Side-chain substitutions in a minibinder against alpha-fetoprotein

The binder covered a broad helical surface on an albumin domain of human alpha-fetoprotein, where aliphatic and aromatic side chains lay among charged ones. It was a three-helix minibinder of 65 residues. All structures and binding effects described here were computed, not measured.

Target sequence: KYIQESQALAKRSCGLFQKLGEYYLQNAFLVAYTKKAPQLTSSELMAITRKMAATAATCCQLSEDKLLACGEGAADIIIGHLCIRHEMTPVNPGVGQCCTSSYANRRPCFSSLVVDETYVPPAFSDDKFIFHKDLCQAQGVALQTMKQEFLINLVKQKPQITEEQLEAVIADFSGLLEKCCQGQEQEVCFAEEGQKLIS

Starting binder sequence: MSLLERLKAILAFFLLFFGDDGDPDPSEEFIEAGAIVLYFFFRFFLGEPPNDDEDRREFLDLAER

Folding the sequences together gives this model.
């Protein structure tokens, strides 16, 4: 492969990462890893994907020739934590298969994991998707967390959801906020409109 | 759809959902920049999405500018 091309791409990507930030990178990992390991809690999924996104912040502080090794090393550590978590309470067969692979093969194995075929979505429960009236005043980290939890629960409910379907749900989200935050009986509005958004 | 257009779509969707109220629409340059970041850093945890040599060349050309 082209070592010089990889280093040029790495250098440029780190410069651009300063503009993008960790949050959007984390959210991309969040969708993907919720599909791979829906059995993890929302808190666990947010924590591990935050570490994945922080890899860019950490590794971009190094010279470009060390960036790939840094990213691979961070990935090995983070995946190792997931495998320790699996040893404590088995997550699913796909994670287990990857964790029994050799140390060098774990990253490719996790990268190729697809939607977990053994996972059965829970019965729909509107209390996981009820946006609370506090959403209308939420800002900063609290709002970001609420949105991440919603995204995780949506994928856990519909693990085969496509990018196009995600976009459709997200496009309707602003309308839900506008409708429910301006009226009375906000919790009733959120319960009704939240269920429509998911269905 | 090319890999670049897929990654741009992913980023645009996250900007819509997670962005601040009243933010101006992000520029095409910002969306392209974000797609490059996703393309590079996905390799450590997600691998490269299915793509062809033309997709790879496109990202390398963008990164060199």
């Amino acid at each position: 492969k082209y070592i010089q091309e990889s280093q040029a791409l790495a250098k440029r990507s780190c410069g651009l990462f300063q503009k993008l930030g960790e949050y959007y990178l984390q959210n991309a990992f969040l969708v993907a890893y919720t599909k791979k390991a829906p059995q993890l809690t929302s808190s666990e999924l947010m924590a591990i994907t935050r570490k994945m996104a922080a890899t860019a912040a950490t590794c971009c502080q190094l010279s470009e020739d060390k960036l790939l090794a840094c990213g691979e090393g961070a990935a090995d550590i983070i995946i190792g934590h997931l495998c320790i978590r699996h040893e404590m309470t088995p997550v699913n067969p796909g994670v287990g298969q990857c964790c029994t692979s050799s140390y060098a093969n774990r990253r490719p194995c996790f990268s190729s994991l697809v939607v977990d075929e053994t996972y059965v979505p829970p019965a729909f429960s509107d209390d996981k998707f009820i946006f609370h009236k506090d959403l209308c005043q939420a800002q900063g980290v609290a709002l970001q967390t609420m949105k991440q939890e919603f995204l995780i629960n949506l994928v856990k409910q519909k693990p085969q959801i496509t990018e196009e379907q995600l976009e459709a749900v997200i496009a309707d989200f602003s309308g839900l906020l506008e409708k429910c935050c301006q009226g009375q009986e906000q919790e009733v509005c959120f319960a009704e409109e939240g269920q429509k958004l998911i269905s | 759809m090319s890999l670049l257009e897929r990654l741009k779509a992913i980023l645009a969707f996250f900007l819509l959902f997670f962005g601040d109220d009243g933010d101006p629409d992000p520029s095409e340059e910002f969306i392209e920049a974000g797609a490059i970041v996703l393309y590079f850093f996905f390799r450590f945890f997600l691998g490269e999405p299915p793509n062809d040599d033309e997709d790879r060349r496109e990202f390398l050309d963008l990164a060199e500018r």

Each trial modified the parent sequence, meaning the best design up to that point. Substituted residues always belong to the binder, and the residues they touched belong to the target.

Trial 1. V37Y replaced a helix 2 valine that lay against target Leu16, Phe17 and Leu20. Predicted binding fell far below that of the parent sequence. The variant could not be placed reliably on the target, perhaps because tyrosine was too bulky for this hydrophobic patch.

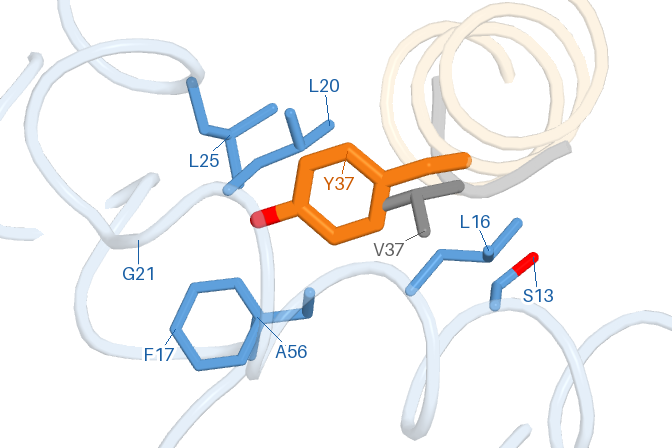
V37Y near target Leu16, Phe17 and Leu20, with the old side chain gray, the new one orange and target residues blue. Only one of the repeated predictions is pictured each time, with dashes for its possible hydrogen bonds; some don't hold up in repeat predictions, and the text doesn't count them.

Trial 2. F14L changed a helix 1 ring that touched target Tyr24, Asn27, Ala28 and Val31. The variant was predicted to bind slightly more avidly and became the parent sequence. Leu14 kept all those partners except Val31, suggesting that a smaller hydrophobic group sufficed.

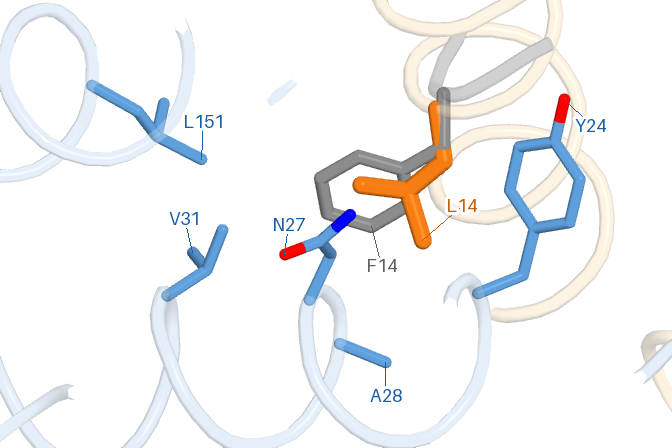
F14L with target Tyr24, Asn27, Ala28 and Val31.

Trial 3. F17Q, F44N and F45W altered three rings. In helix 1, Phe17 had touched target Lys147, Phe150, Ile170 and Phe173; in helix 2, Phe44 had met Leu68 and Glu72, and Phe45 had met Phe29 and Met52. The result was a far looser binder in the model. No dependable complex emerged; lost hydrophobic surface or crowding by tryptophan could have been responsible.

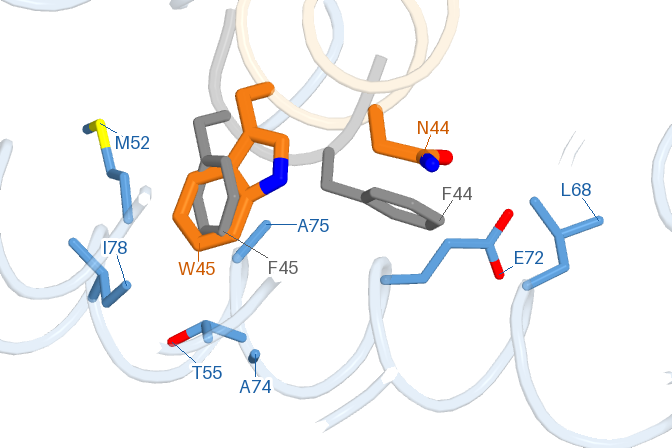
F45W and F44N with target Met52, Thr55, Leu68 and Glu72.

Trial 4. A12R changed a helix 1 alanine with no lasting contact, and F40H a helix 2 ring touching target Leu9, Ala10, Ser13, Leu67 and Leu68. Computed binding rose slightly, and both were carried forward. His40 retained only Ala10 and Ser13, and Arg12 found no stable partner, so the local contacts did not explain the gain.

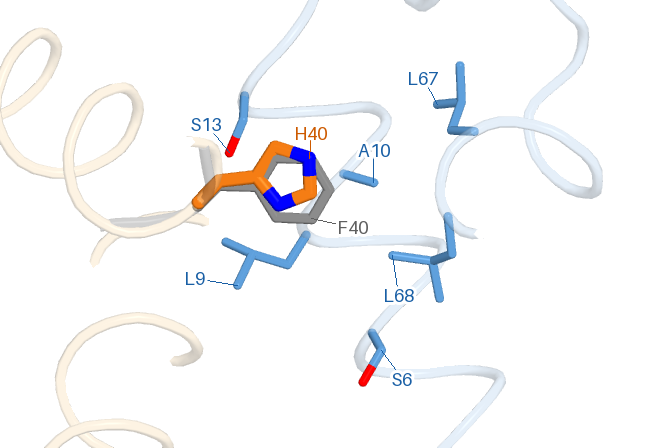
F40H with target Leu9, Ala10, Ser13 and Leu68.

Trial 5. F30W, R43M and G47H came together. Phe30 in helix 2 had rested on target Lys19 and Leu20, while Arg43 and the loop residue Gly47 only grazed the surface. The variant was expected to bind about as well as the parent sequence, which was retained. Trp30 hydrogen-bonded to the backbone of target Lys19, and His47 made a backbone bond with Ser111, but packing lost elsewhere on helix 2 may have offset these additions.

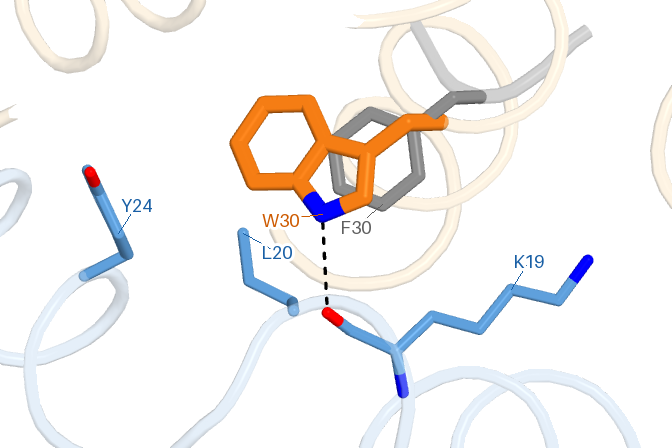
F30W with target Lys19, Leu20 and Tyr24.

Trial 6. L11A and L16R in helix 1 accompanied F44T in helix 2. Leu11 had brushed target Leu20, Leu16 had touched Ala171, and Phe44 had covered Leu68, Gly71 and Glu72. The result was a tighter predicted binder, and all three were kept. Arg16 lay against target Ile170, Ala11 and Thr44 made only glancing contact, and binder Arg12 gained a salt bridge to Glu167. Shedding bulk may have let the helices settle better, though no substitution could be credited alone.

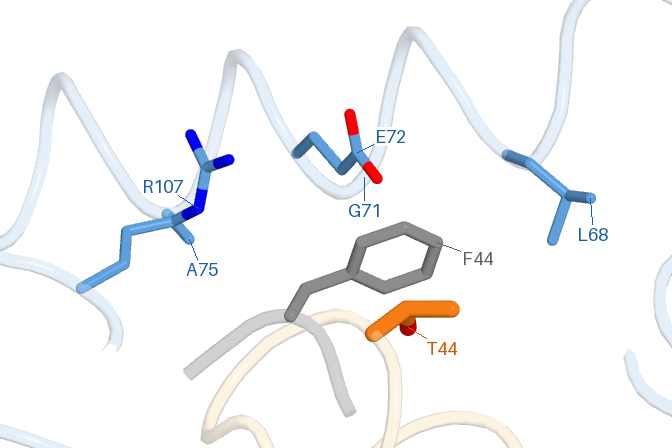
F44T with target Leu68, Gly71, Glu72 and Ala75.

Trial 7. R56F removed a helix 3 arginine that formed a salt bridge with target Glu5 and hydrogen bonds with Tyr2 and Ser6. Predicted binding was flat, and the parent sequence stood. Phe56 lay against the same three residues and Leu9, so packing apparently compensated for the polar bonds.

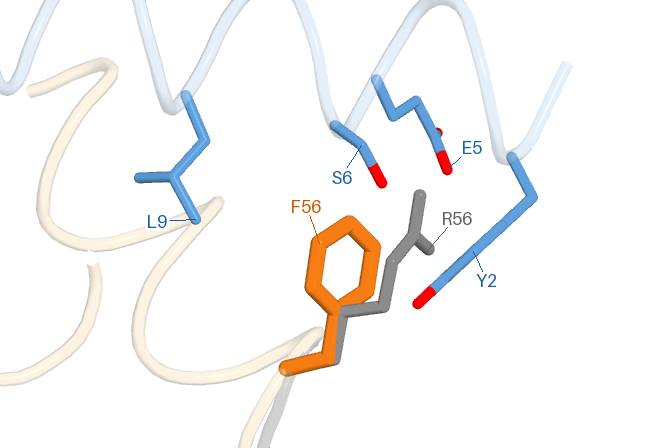
R56F with target Tyr2, Glu5, Ser6 and Leu9.

Trial 8. G34I and I36F in helix 2 were combined with R56I. The Gly34 backbone had hydrogen-bonded to target Tyr24, Ile36 had touched Leu16, and Arg56 had engaged Tyr2, Glu5 and Ser6. The variant was predicted to bind far less avidly. Ile34 met target Leu20 instead, Phe36 spread across Leu9, Arg12, Ser13 and Leu16, and Ile56 had no lasting partner. Added bulk may have displaced helix 2, with the lost helix 3 contacts another possible cost.

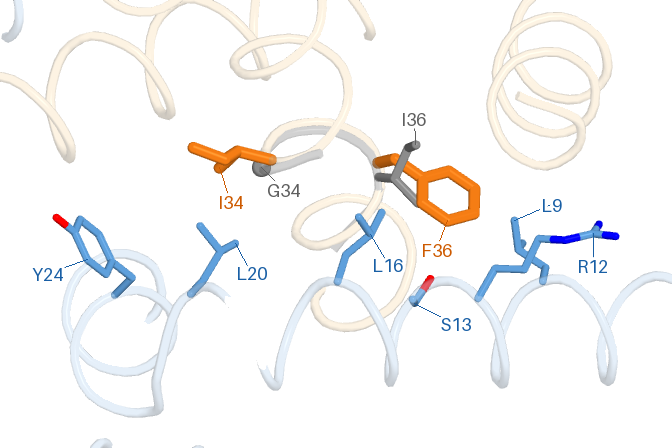
I36F and G34I with target Arg12, Leu16, Leu20 and Tyr24.

Trial 9. L14N, V37L and F45M changed three hydrophobic contacts: Leu14 by target Tyr24 and Ala28, Val37 by Leu16 and Phe17, and Phe45 among Phe29, Met52, Thr55 and their neighbours. The modelled result was a looser binder. Asn14 kept the same partners, Leu37 traded target Leu16 for Ser13, and Met45 held only Phe29 and Met52. Burying a polar amide or enlarging position 37 could have contributed.

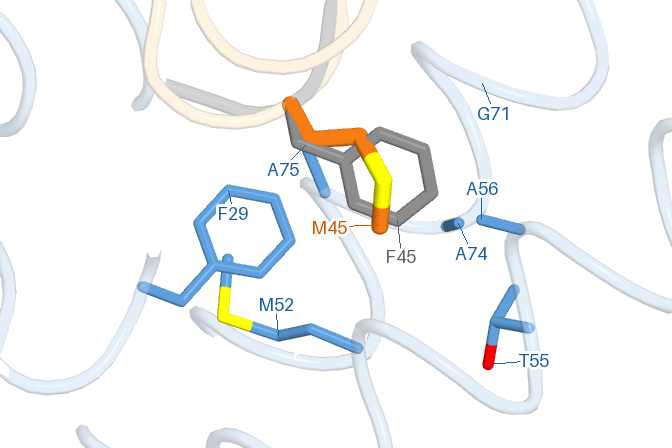
F45M with target Phe29, Met52, Thr55 and Ala56.

Trial 10. H40F alone restored phenylalanine where histidine touched target Ala10 and Ser13. Predicted binding was probably down, and the parent sequence stayed. Phe40 added target Leu68, but binder Arg57 lost a salt bridge to Glu5, so the extra packing may have carried a cost elsewhere.

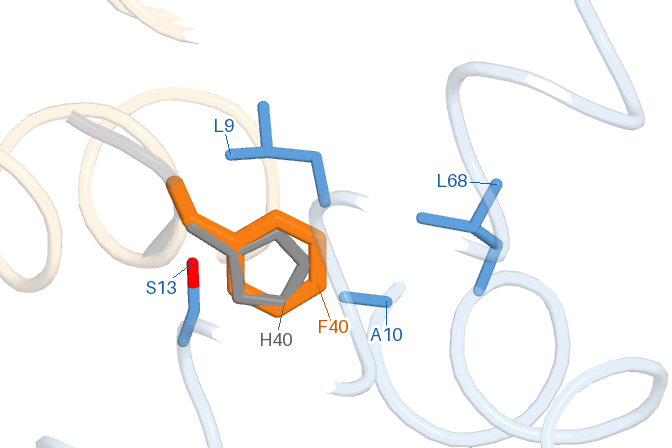
H40F with target Ala10, Ser13 and Leu68.

Trial 11. F13Y, Y39I and G47Q were made together. Phe13 in helix 1 had sat among target Leu151, Leu166, Glu167 and Ile170, Tyr39 in helix 2 had touched Leu9, and Gly47 had skimmed Ser111. The variant was expected to bind far less avidly. Tyr13 lost target Leu151, Ile39 kept Leu9, and Gln47 reached Arg107, Pro108 and Ser111. Binder Phe45 lost Met52 and Thr55, hinting at a shift in helix 2, but the responsible substitution was unclear.

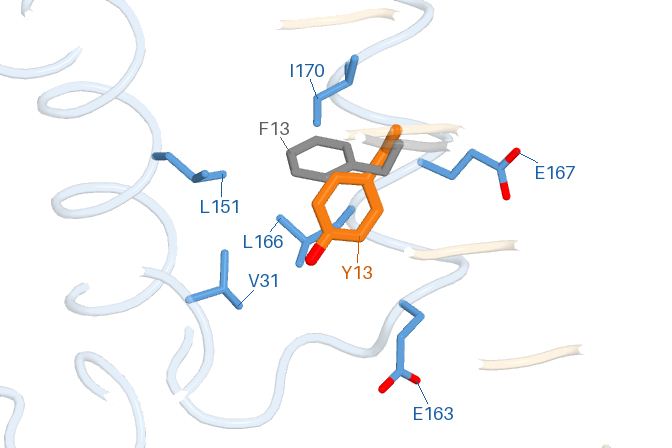
F13Y with target Leu151, Leu166, Glu167 and Ile170.

Trial 12. F13N alone removed that same ring from target Leu151, Leu166, Glu167 and Ile170. The binder was computed to be about as tight as the parent sequence and was not adopted. Asn13 lost both leucines but hydrogen-bonded to target Glu163, which plausibly repaid the lost packing.

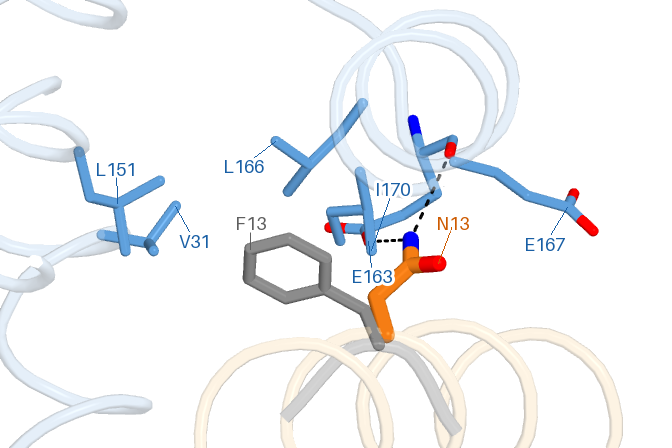
F13N with target Glu163, Leu166, Glu167 and Ile170.

Trial 13. I10L, H40F and L60V changed one residue in each helix. Ile10 had touched target Glu163, His40 had met Ala10 and Ser13, and Leu60 had rested on Glu5 and Leu9. Predicted binding went up slightly, and all three entered the parent sequence. Leu10 kept Glu163, Phe40 added Leu68, and Val60 scarcely reached Leu9. Since H40F alone had probably hurt, the benefit seemed to depend on one or both of its companions.

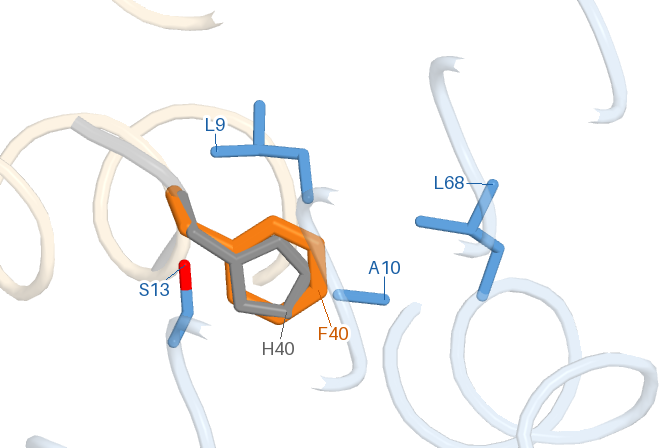
H40F with target Leu9, Ala10, Ser13 and Leu68.

Trial 14. F30T and F40H replaced two helix 2 rings, the first on target Leu20 and the second on Ala10, Ser13 and Leu68. The variant was predicted to bind about as well as the parent sequence, and neither was kept. Thr30 only grazed Leu20 and His40 gave up Leu68, suggesting that neither contact was essential.

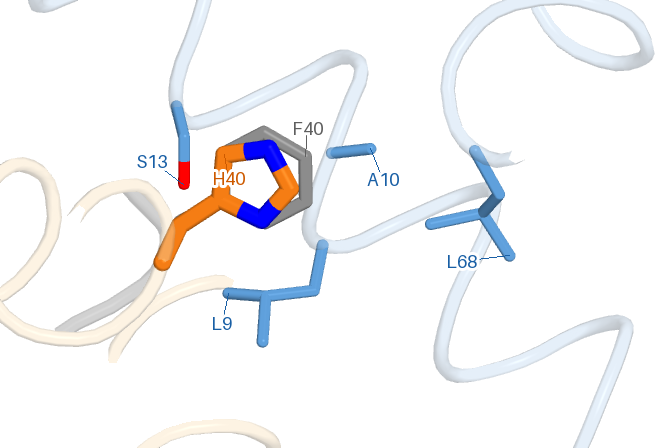
F40H with target Ala10, Ser13 and Leu68.

Trial 15. F45M alone replaced the ring surrounded by target Phe29, Met52, Thr55, Ala56, Gly71 and Ala74. The modelled binder was about as tight as the parent sequence, which remained. Met45 kept all but Thr55 and Ala74, so a flexible hydrophobic chain seemed adequate. This pointed toward L14N or V37L as the liability in trial 9.

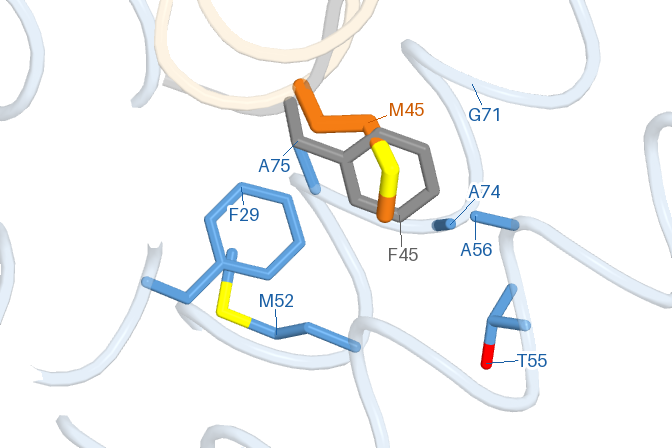
F45M with target Phe29, Met52, Ala56 and Gly71.

Trial 16. F30Q and F42L in helix 2 joined R56F. Phe30 had touched target Leu20, Phe42 had covered Ala28 and Phe29, and Arg56 had bonded to Tyr2 and Glu5. Computed binding was level, leaving the parent sequence unchanged. Gln30 had no steady partner, Leu42 retained Phe29, and Phe56 lay on Tyr2, Glu5 and Ser6. Both helix 2 rings appeared replaceable in this combination.

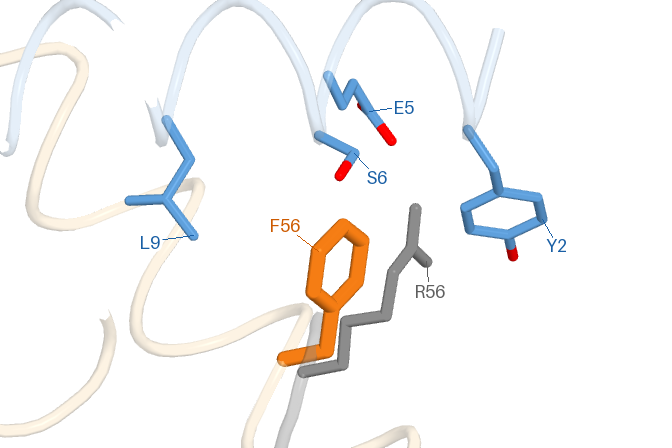
R56F with target Tyr2, Glu5 and Ser6.

Trial 17. E48I and R56F removed two salt bridges, from the loop residue Glu48 to target Lys36 and from Arg56 to Glu5. The variant was expected to bind about as avidly as the parent sequence and was not carried forward. Ile48 merely brushed target Ser111, while Phe56 rested on Tyr2 and Glu5. Such bridges may contribute little when water competes for the charges.

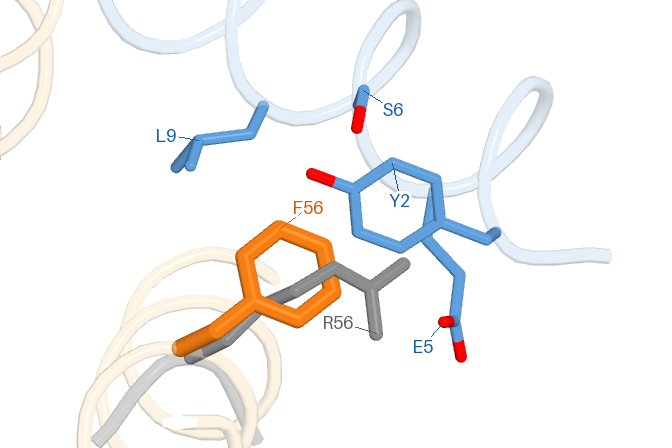
R56F with target Tyr2, Glu5, Ser6 and Leu9.

The best design overall came from trial 13 and differed from the start by I10L, L11A, A12R, F14L, L16R, F44T and L60V. It was predicted to bind far better than the starting binder, and its interface was modelled with confidence.

Final binder sequence: MSLLERLKALARFLLRFFGDDGDPDPSEEFIEAGAIVLYFFFRTFLGEPPNDDEDRREFVDLAER

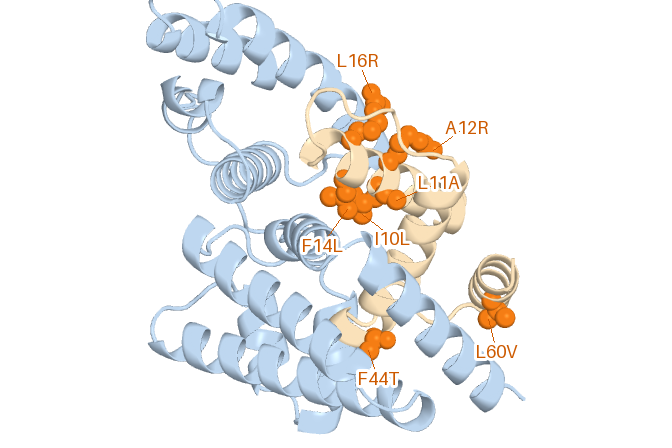
The final complex, with the target pale blue, the binder pale orange and side chains that differ from the start as orange spheres.

The predictions favored a largely hydrophobic interface carried by the first two binder helices. On helix 1, Leu14 suited the patch at target Tyr24 and Ala28, while Phe17 and Phe18, neither changed alone, covered the region around target Lys147. The favored design also placed Arg12 by target Glu167 and Arg16 by Ile170. On helix 2, compact Val37 faced target Leu16, Phe17 and Leu20, the unvaried Phe41 reached Leu25 and Ala56, and either phenylalanine or methionine at position 45 served against Phe29 and Met52.

Small residues at binder positions 11 and 44 belonged to a favored combination. Position 13 accepted phenylalanine or asparagine, 40 histidine or phenylalanine, and 56 arginine or phenylalanine, while 30 tolerated varied side chains. The predictions argued most directly against tyrosine at 37. They also disfavored combinations that enlarged positions 34 and 36, put polar amides at 14 or 17, or joined F13Y with Y39I and G47Q, although the individual costs within those sets remained unresolved.